Editing a minibinder against a tail completion protein

The target was a tail completion protein, or possibly one domain of it. Its binding site combined helices and loops, with exposed hydrophobic side chains set among asparagines, glutamines and charged residues.

Target sequence: MVMRFDSLSKNVVNVMKTLSNNQGLLQLLVNDVDNPFDPNLPVINPANVINPKHQLCRIKPYPFDVEATETNGSFIRVYYNYGDLDESEVISETTLHIDIVVAKELWLIKGEMIRPYEIMARVIDMVGKRAVGNGIKLKMSGFQHLAVNTKFDAVRITSEYMTVEV

Starting minibinder, 76 residues: MTFEEILEKVDDADPEELEELYIEALELGSNGDGSISEELKEKVKQKFKELKKYGNPEDNARDIIVGNIKVLKADQ

All structures and binding outcomes here are computed predictions, not measurements. Each mutant was made from the best design so far, the baseline, and compared with it. Residues belong to the binder unless labelled as the target's.

The first mutant changed E to Y at position 50, in helix 3, where the glutamate lay against target V43. Predicted affinity fell. The tyrosine reached target V43 and N45, but L51 and Y54 both lost contact with that valine, suggesting that the ring displaced its neighbours.

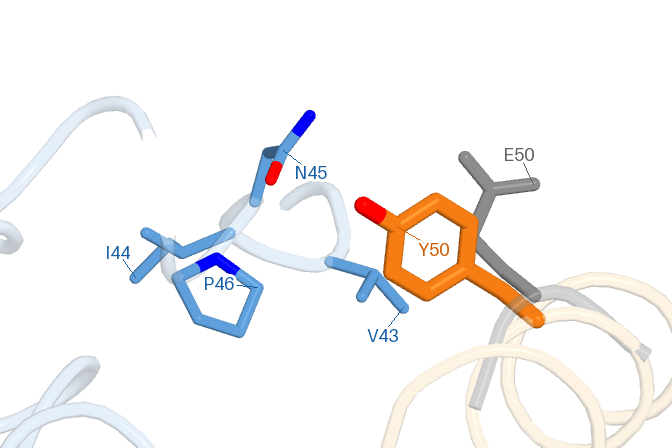
E to Y at position 50 near target V43, N45 and P46, with the old side chain gray, the new one orange and target residues blue. Only one of the repeated predictions is pictured each time, with dashes for its possible hydrogen bonds; the text goes by what most predictions agree on, which may be fewer bonds.

Next came K to E at position 47, also in helix 3. The lysine touched target P39 and V43 and hydrogen-bonded to the backbone of target P39 and L41. This mutant was a poorer predicted binder. Glutamate kept only the contact with target V43, although N68 gained bonds elsewhere. A negative charge probably sat badly beside backbone carbonyls.

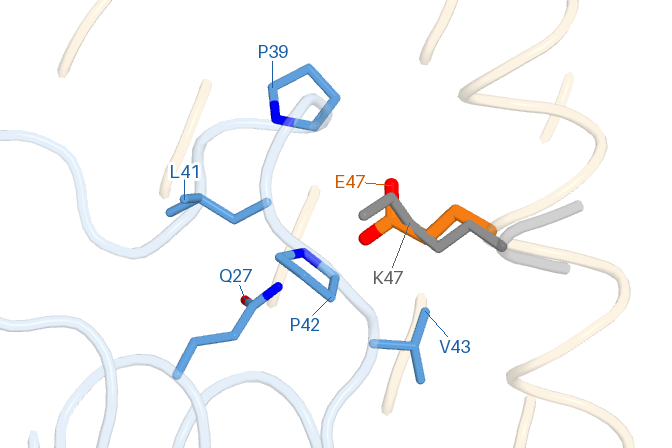
K to E at position 47, with target P39, L41 and V43.

Another mutant paired K to A at position 47 with K to R at position 70. K47 held the target loop just described, while K70, in helix 4, rested on target M113 and formed a salt bridge with target E118. Predicted affinity rose sharply, and this became the baseline. Arginine kept both partners, while alanine only grazed target V43. Y22 now met target P39 and N68 met target N35 and F37, though D59 lost a salt bridge to target R130. A smaller residue at 47 may have let the binder settle differently, or arginine may have paired better with glutamate; neither edit was tested alone.

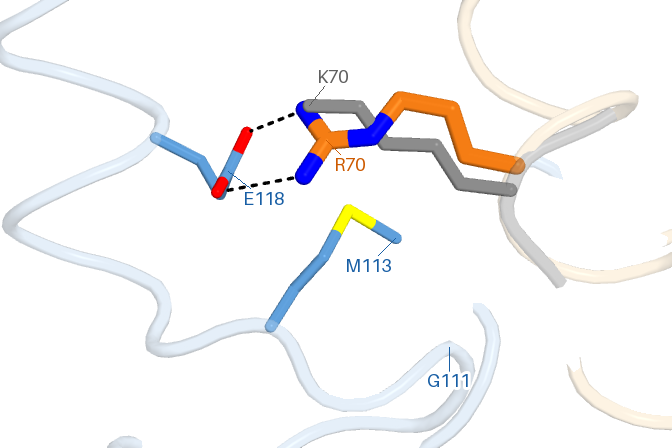
K to R at position 70, with target G111, M113 and E118.

Y to T at position 22, in helix 2, was combined with D to P at position 63, in helix 4. The old residues touched target P39 and N22, respectively. The mutant was predicted to bind far more weakly. Threonine made no lasting contact, while proline stayed against target N22. Losing the ring could have mattered, as could inserting proline, which lacks the backbone NH that helps hold a helix together.

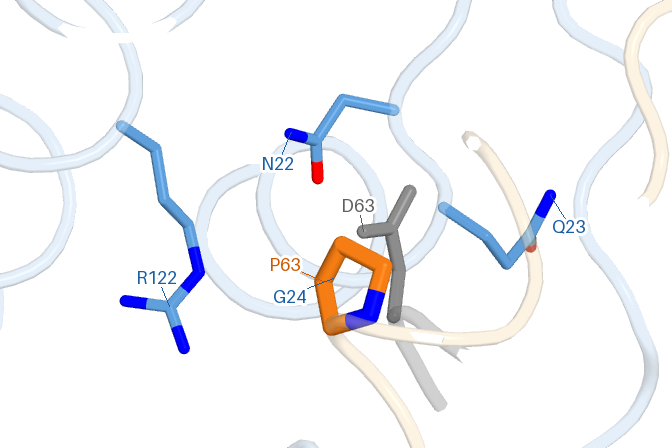
D to P at position 63, with target N22, Q23 and R122.

The next edits were G to A at position 29, a helix 2 site without stable target contact, and A to K at position 47, where alanine brushed target V43. Predicted affinity dropped steeply. A29 stayed off the interface, while lysine bonded to the backbone of target D38, P39 and L41. Those bonds may not have repaid the cost of removing water from a charged group, but the edit at 29 could also have been responsible.

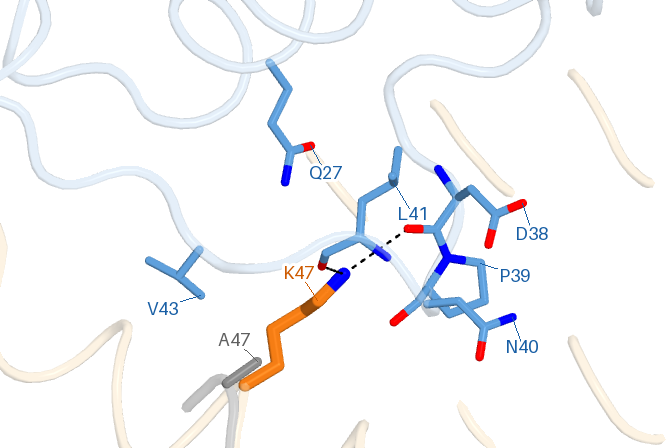
A to K at position 47, with target D38, P39, L41 and V43.

In helix 4, V to L at position 71 accompanied A to V at position 74. V71 sat against target N35 and K110, and A74 against target G111. The result was a much poorer predicted binder. Leucine added target G111 and M113, and valine added target E112, but N68 traded its bond to target N35 for one to the backbone of target F37. The combined bulk perhaps shifted the helix out of a better fit.

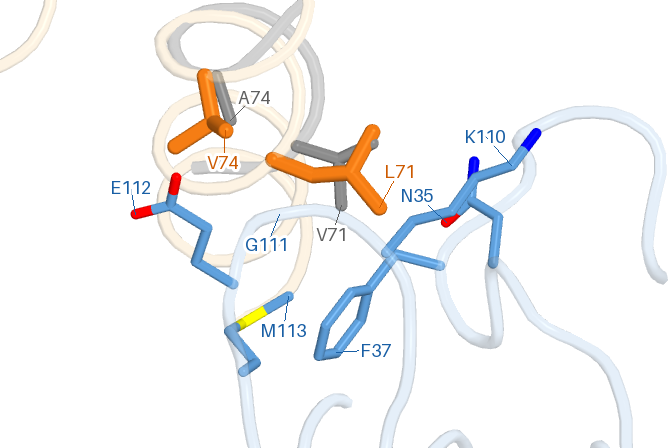
V to L at position 71 and A to V at position 74, with target N35 and K110 through M113.

A single edit followed, G to S at position 67, in helix 4, where glycine made only glancing contact with target F37, M113 and R122. The mutant was predicted to bind more tightly and became the baseline. Serine lay against target F37 and hydrogen-bonded to target R122. N56 and N60 also gained bonds to the backbone of target N21, while Y22 left target P39 and N68 lost its bond to target N35. Serine plausibly filled a small gap while giving the arginine a polar partner.

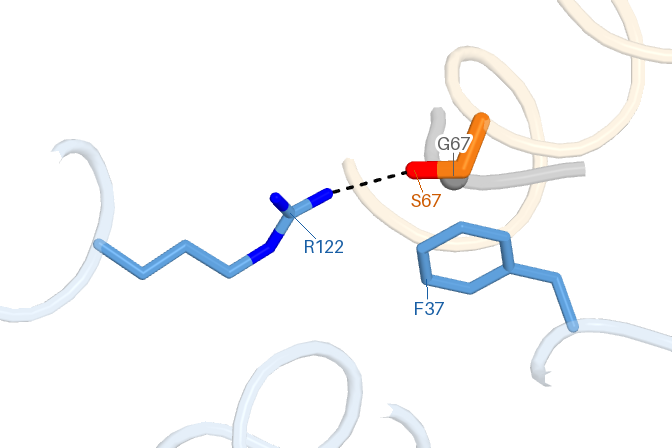
G to S at position 67, with target F37 and R122.

D to K at position 33 altered a loop residue with no regular partner on the target. Predicted affinity was essentially unchanged, so the baseline stayed. Lysine found no partner either, and the charge reversal was probably too distant to matter.

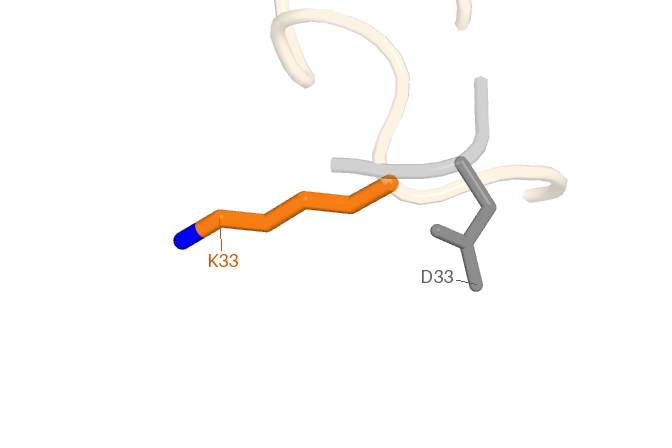
D to K at position 33, with no target residue near enough to draw.

K to H at position 43 replaced a helix 3 lysine that touched and hydrogen-bonded to target N40. The mutant was predicted to bind about as well and was not kept. Histidine retained the contact without the bond, suggesting that this bond contributed little.

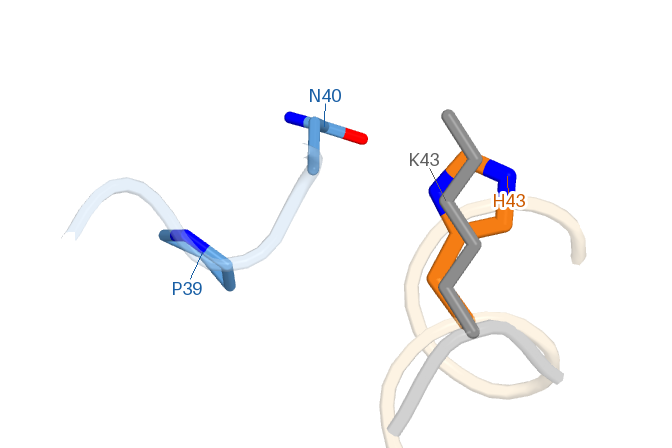
K to H at position 43, with target P39 and N40.

The same lysine beside target N40 was then edited from K to Y at position 43. This edit was expected to hurt binding. Tyrosine spread across target P39, N40 and L41 and bonded to the asparagine's backbone. These added contacts did not explain the decline, though the large, rigid ring may have been awkward to accommodate.

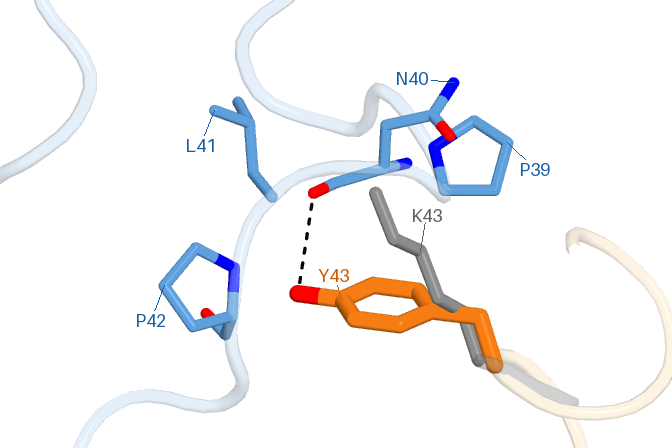
K to Y at position 43, with target P39, N40 and L41.

N to D at position 60 changed a helix 4 residue that touched target N22 and Q23 and bonded to the backbone of target N21 and Q23. Predicted affinity fell. Aspartate kept everything but the bond to target N21. It resembles asparagine in shape, but its side chain cannot donate a hydrogen bond, so the missing donor or the new charge was the likely cause.

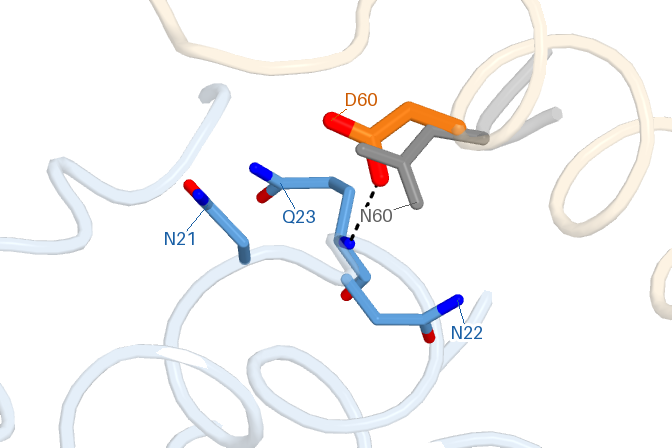
N to D at position 60, with target N21, N22 and Q23.

Y to T at position 54 came with N to D at position 68. The loop tyrosine covered target V43, N45 and P46, while the helix 4 asparagine touched target F37 and bonded to its backbone. The pair was predicted to bind much more weakly. Threonine merely skimmed target N21, and aspartate exchanged target F37 for a bond to target N35. Both gave up contact with hydrophobic residues, so either could have driven the loss.

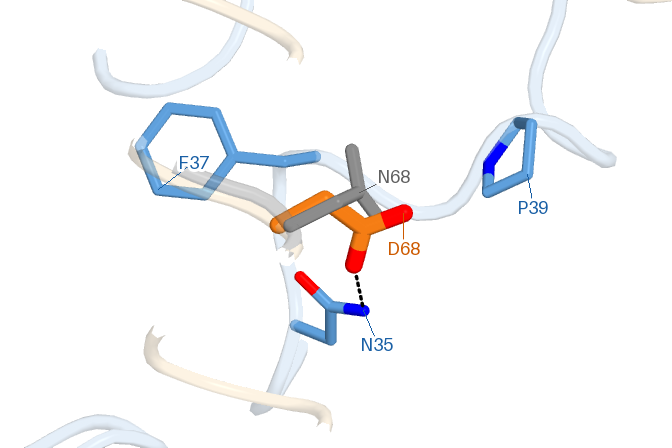
N to D at position 68, with target N35, F37 and P39.

Another pair was L to M at position 51 and N to Y at position 56. The helix 3 leucine contacted target Q23 and V43, and the loop asparagine bonded to the backbone of target N21. Predicted affinity fell a long way. Methionine kept only target V43, while tyrosine touched target N21 through Q23 and P46 and bonded to target Q23 and I44. Neither position 56 nor N60 still bonded to target N21, so the new contacts may have displaced better ones, though the two edits' shares were unknown.

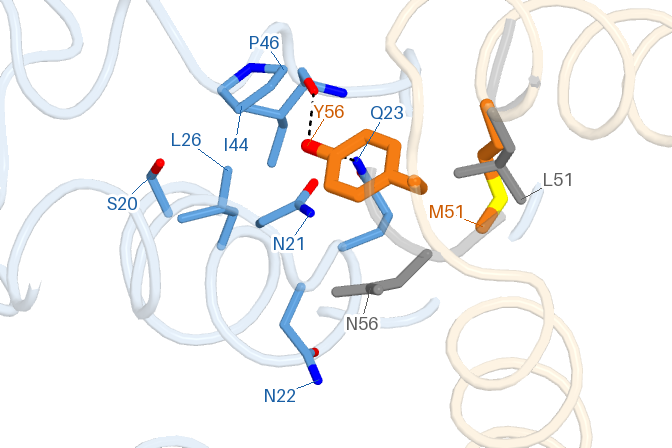
L to M at position 51 and N to Y at position 56, with target N21, Q23, I44 and P46.

K to N at position 43 was tried with N to T at position 60, replacing residues that bonded to target N40 and to target N21 and Q23, respectively. This was a far poorer predicted binder. N43 hardly reached the target, T60 held only target Q23, and N56 lost its bond to target N21. That echoed the aspartate result at 60, although shortening residue 43 may have contributed.

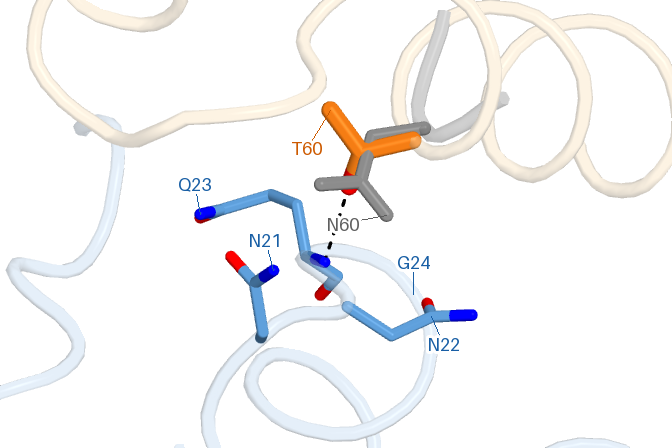
N to T at position 60, with target N21, N22 and Q23.

K to R at position 43 again replaced the lysine on target N40. Predicted affinity held level, and the baseline was retained. Arginine touched the same residue and bonded to its backbone, apparently an even exchange.

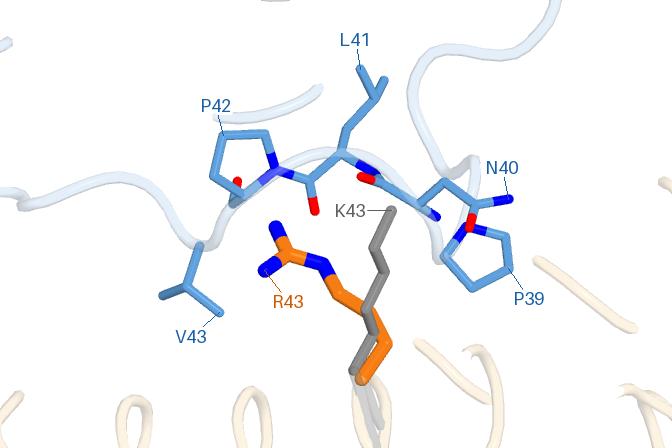
K to R at position 43, with target P39, N40 and L41.

A to G at position 74 removed the helix 4 methyl group resting on target G111. The edit was expected neither to help nor to hurt, and was not carried forward. Glycine had no persistent contact, implying that the methyl added little.

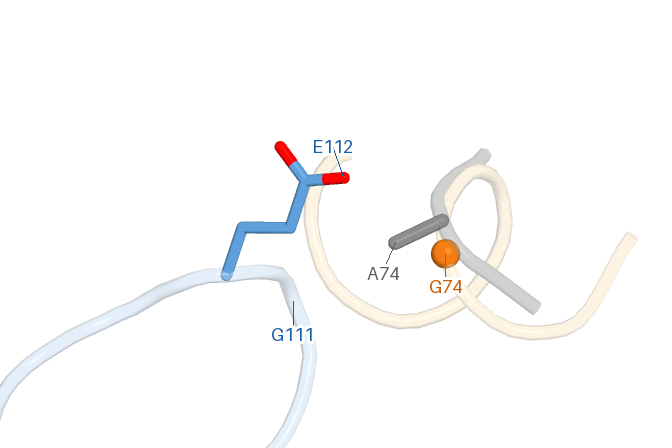
A to G at position 74, with target G111 and E112.

G to N at position 55 changed a loop residue that lightly brushed target N21. Predicted binding stayed about the same, leaving the baseline in place. The new asparagine touched and bonded to target N21 while N56 lost its bond there, so gain and loss probably cancelled.

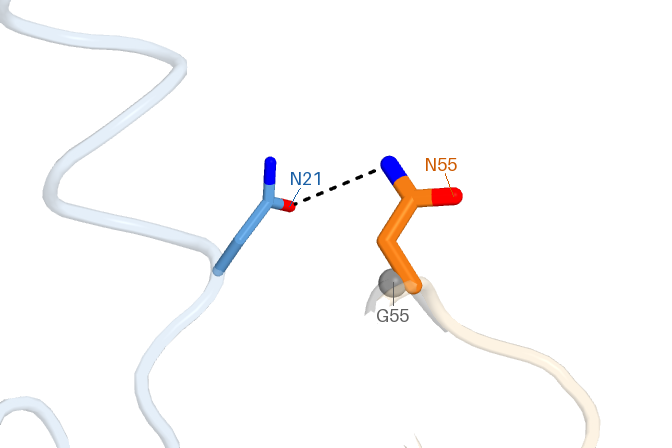
G to N at position 55, with target N21.

The best design overall carried K to A at position 47, G to S at position 67 and K to R at position 70. It was a far better predicted binder than the start, with a confidently modelled interface.

Final sequence: MTFEEILEKVDDADPEELEELYIEALELGSNGDGSISEELKEKVKQAFKELKKYGNPEDNARDIIVSNIRVLKADQ

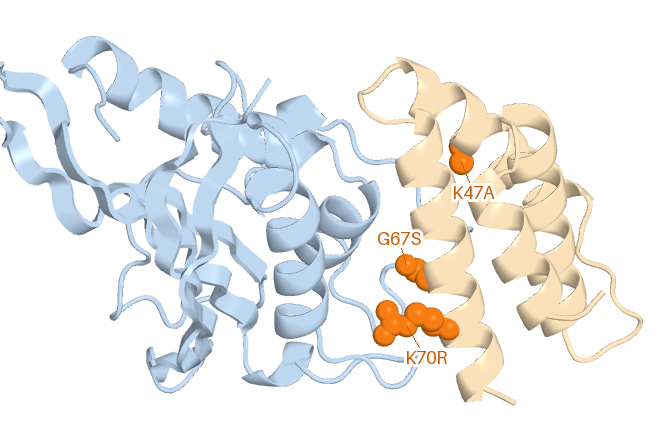
The final complex, with the target pale blue, the binder pale orange and the changed side chains A47, S67 and R70 as orange spheres.

Along helix 4, the predictions favored an amide at 60 for the backbone of target N21 and Q23, and a small hydroxyl side chain at 67 for target F37 and R122. The best model also placed D63 against target R122, N68 on target F37, V71 by target N35 and K110, and a long, positive side chain at 70 by target M113 and E118. Around target P39 through P46, the favored combination was alanine at 47, glutamate at 50, leucine at 51 and an aromatic ring at 54, with N56 reaching target N21. Support for A47, L51, Y54, N56, N68, R70 and V71 came only from paired edits. Position 43 accepted lysine, arginine or histidine, and 74 accepted alanine or glycine.

The predictions disfavored acids at 47 and 60 and tyrosine at 43 and 50. Less certainly, they argued against proline in helix 4 and extra bulk at 56, 71 and 74. Larger side chains often added contacts while predicted affinity fell, so the models favored modest side chains that fitted the available space and preserved their neighbours' main contacts.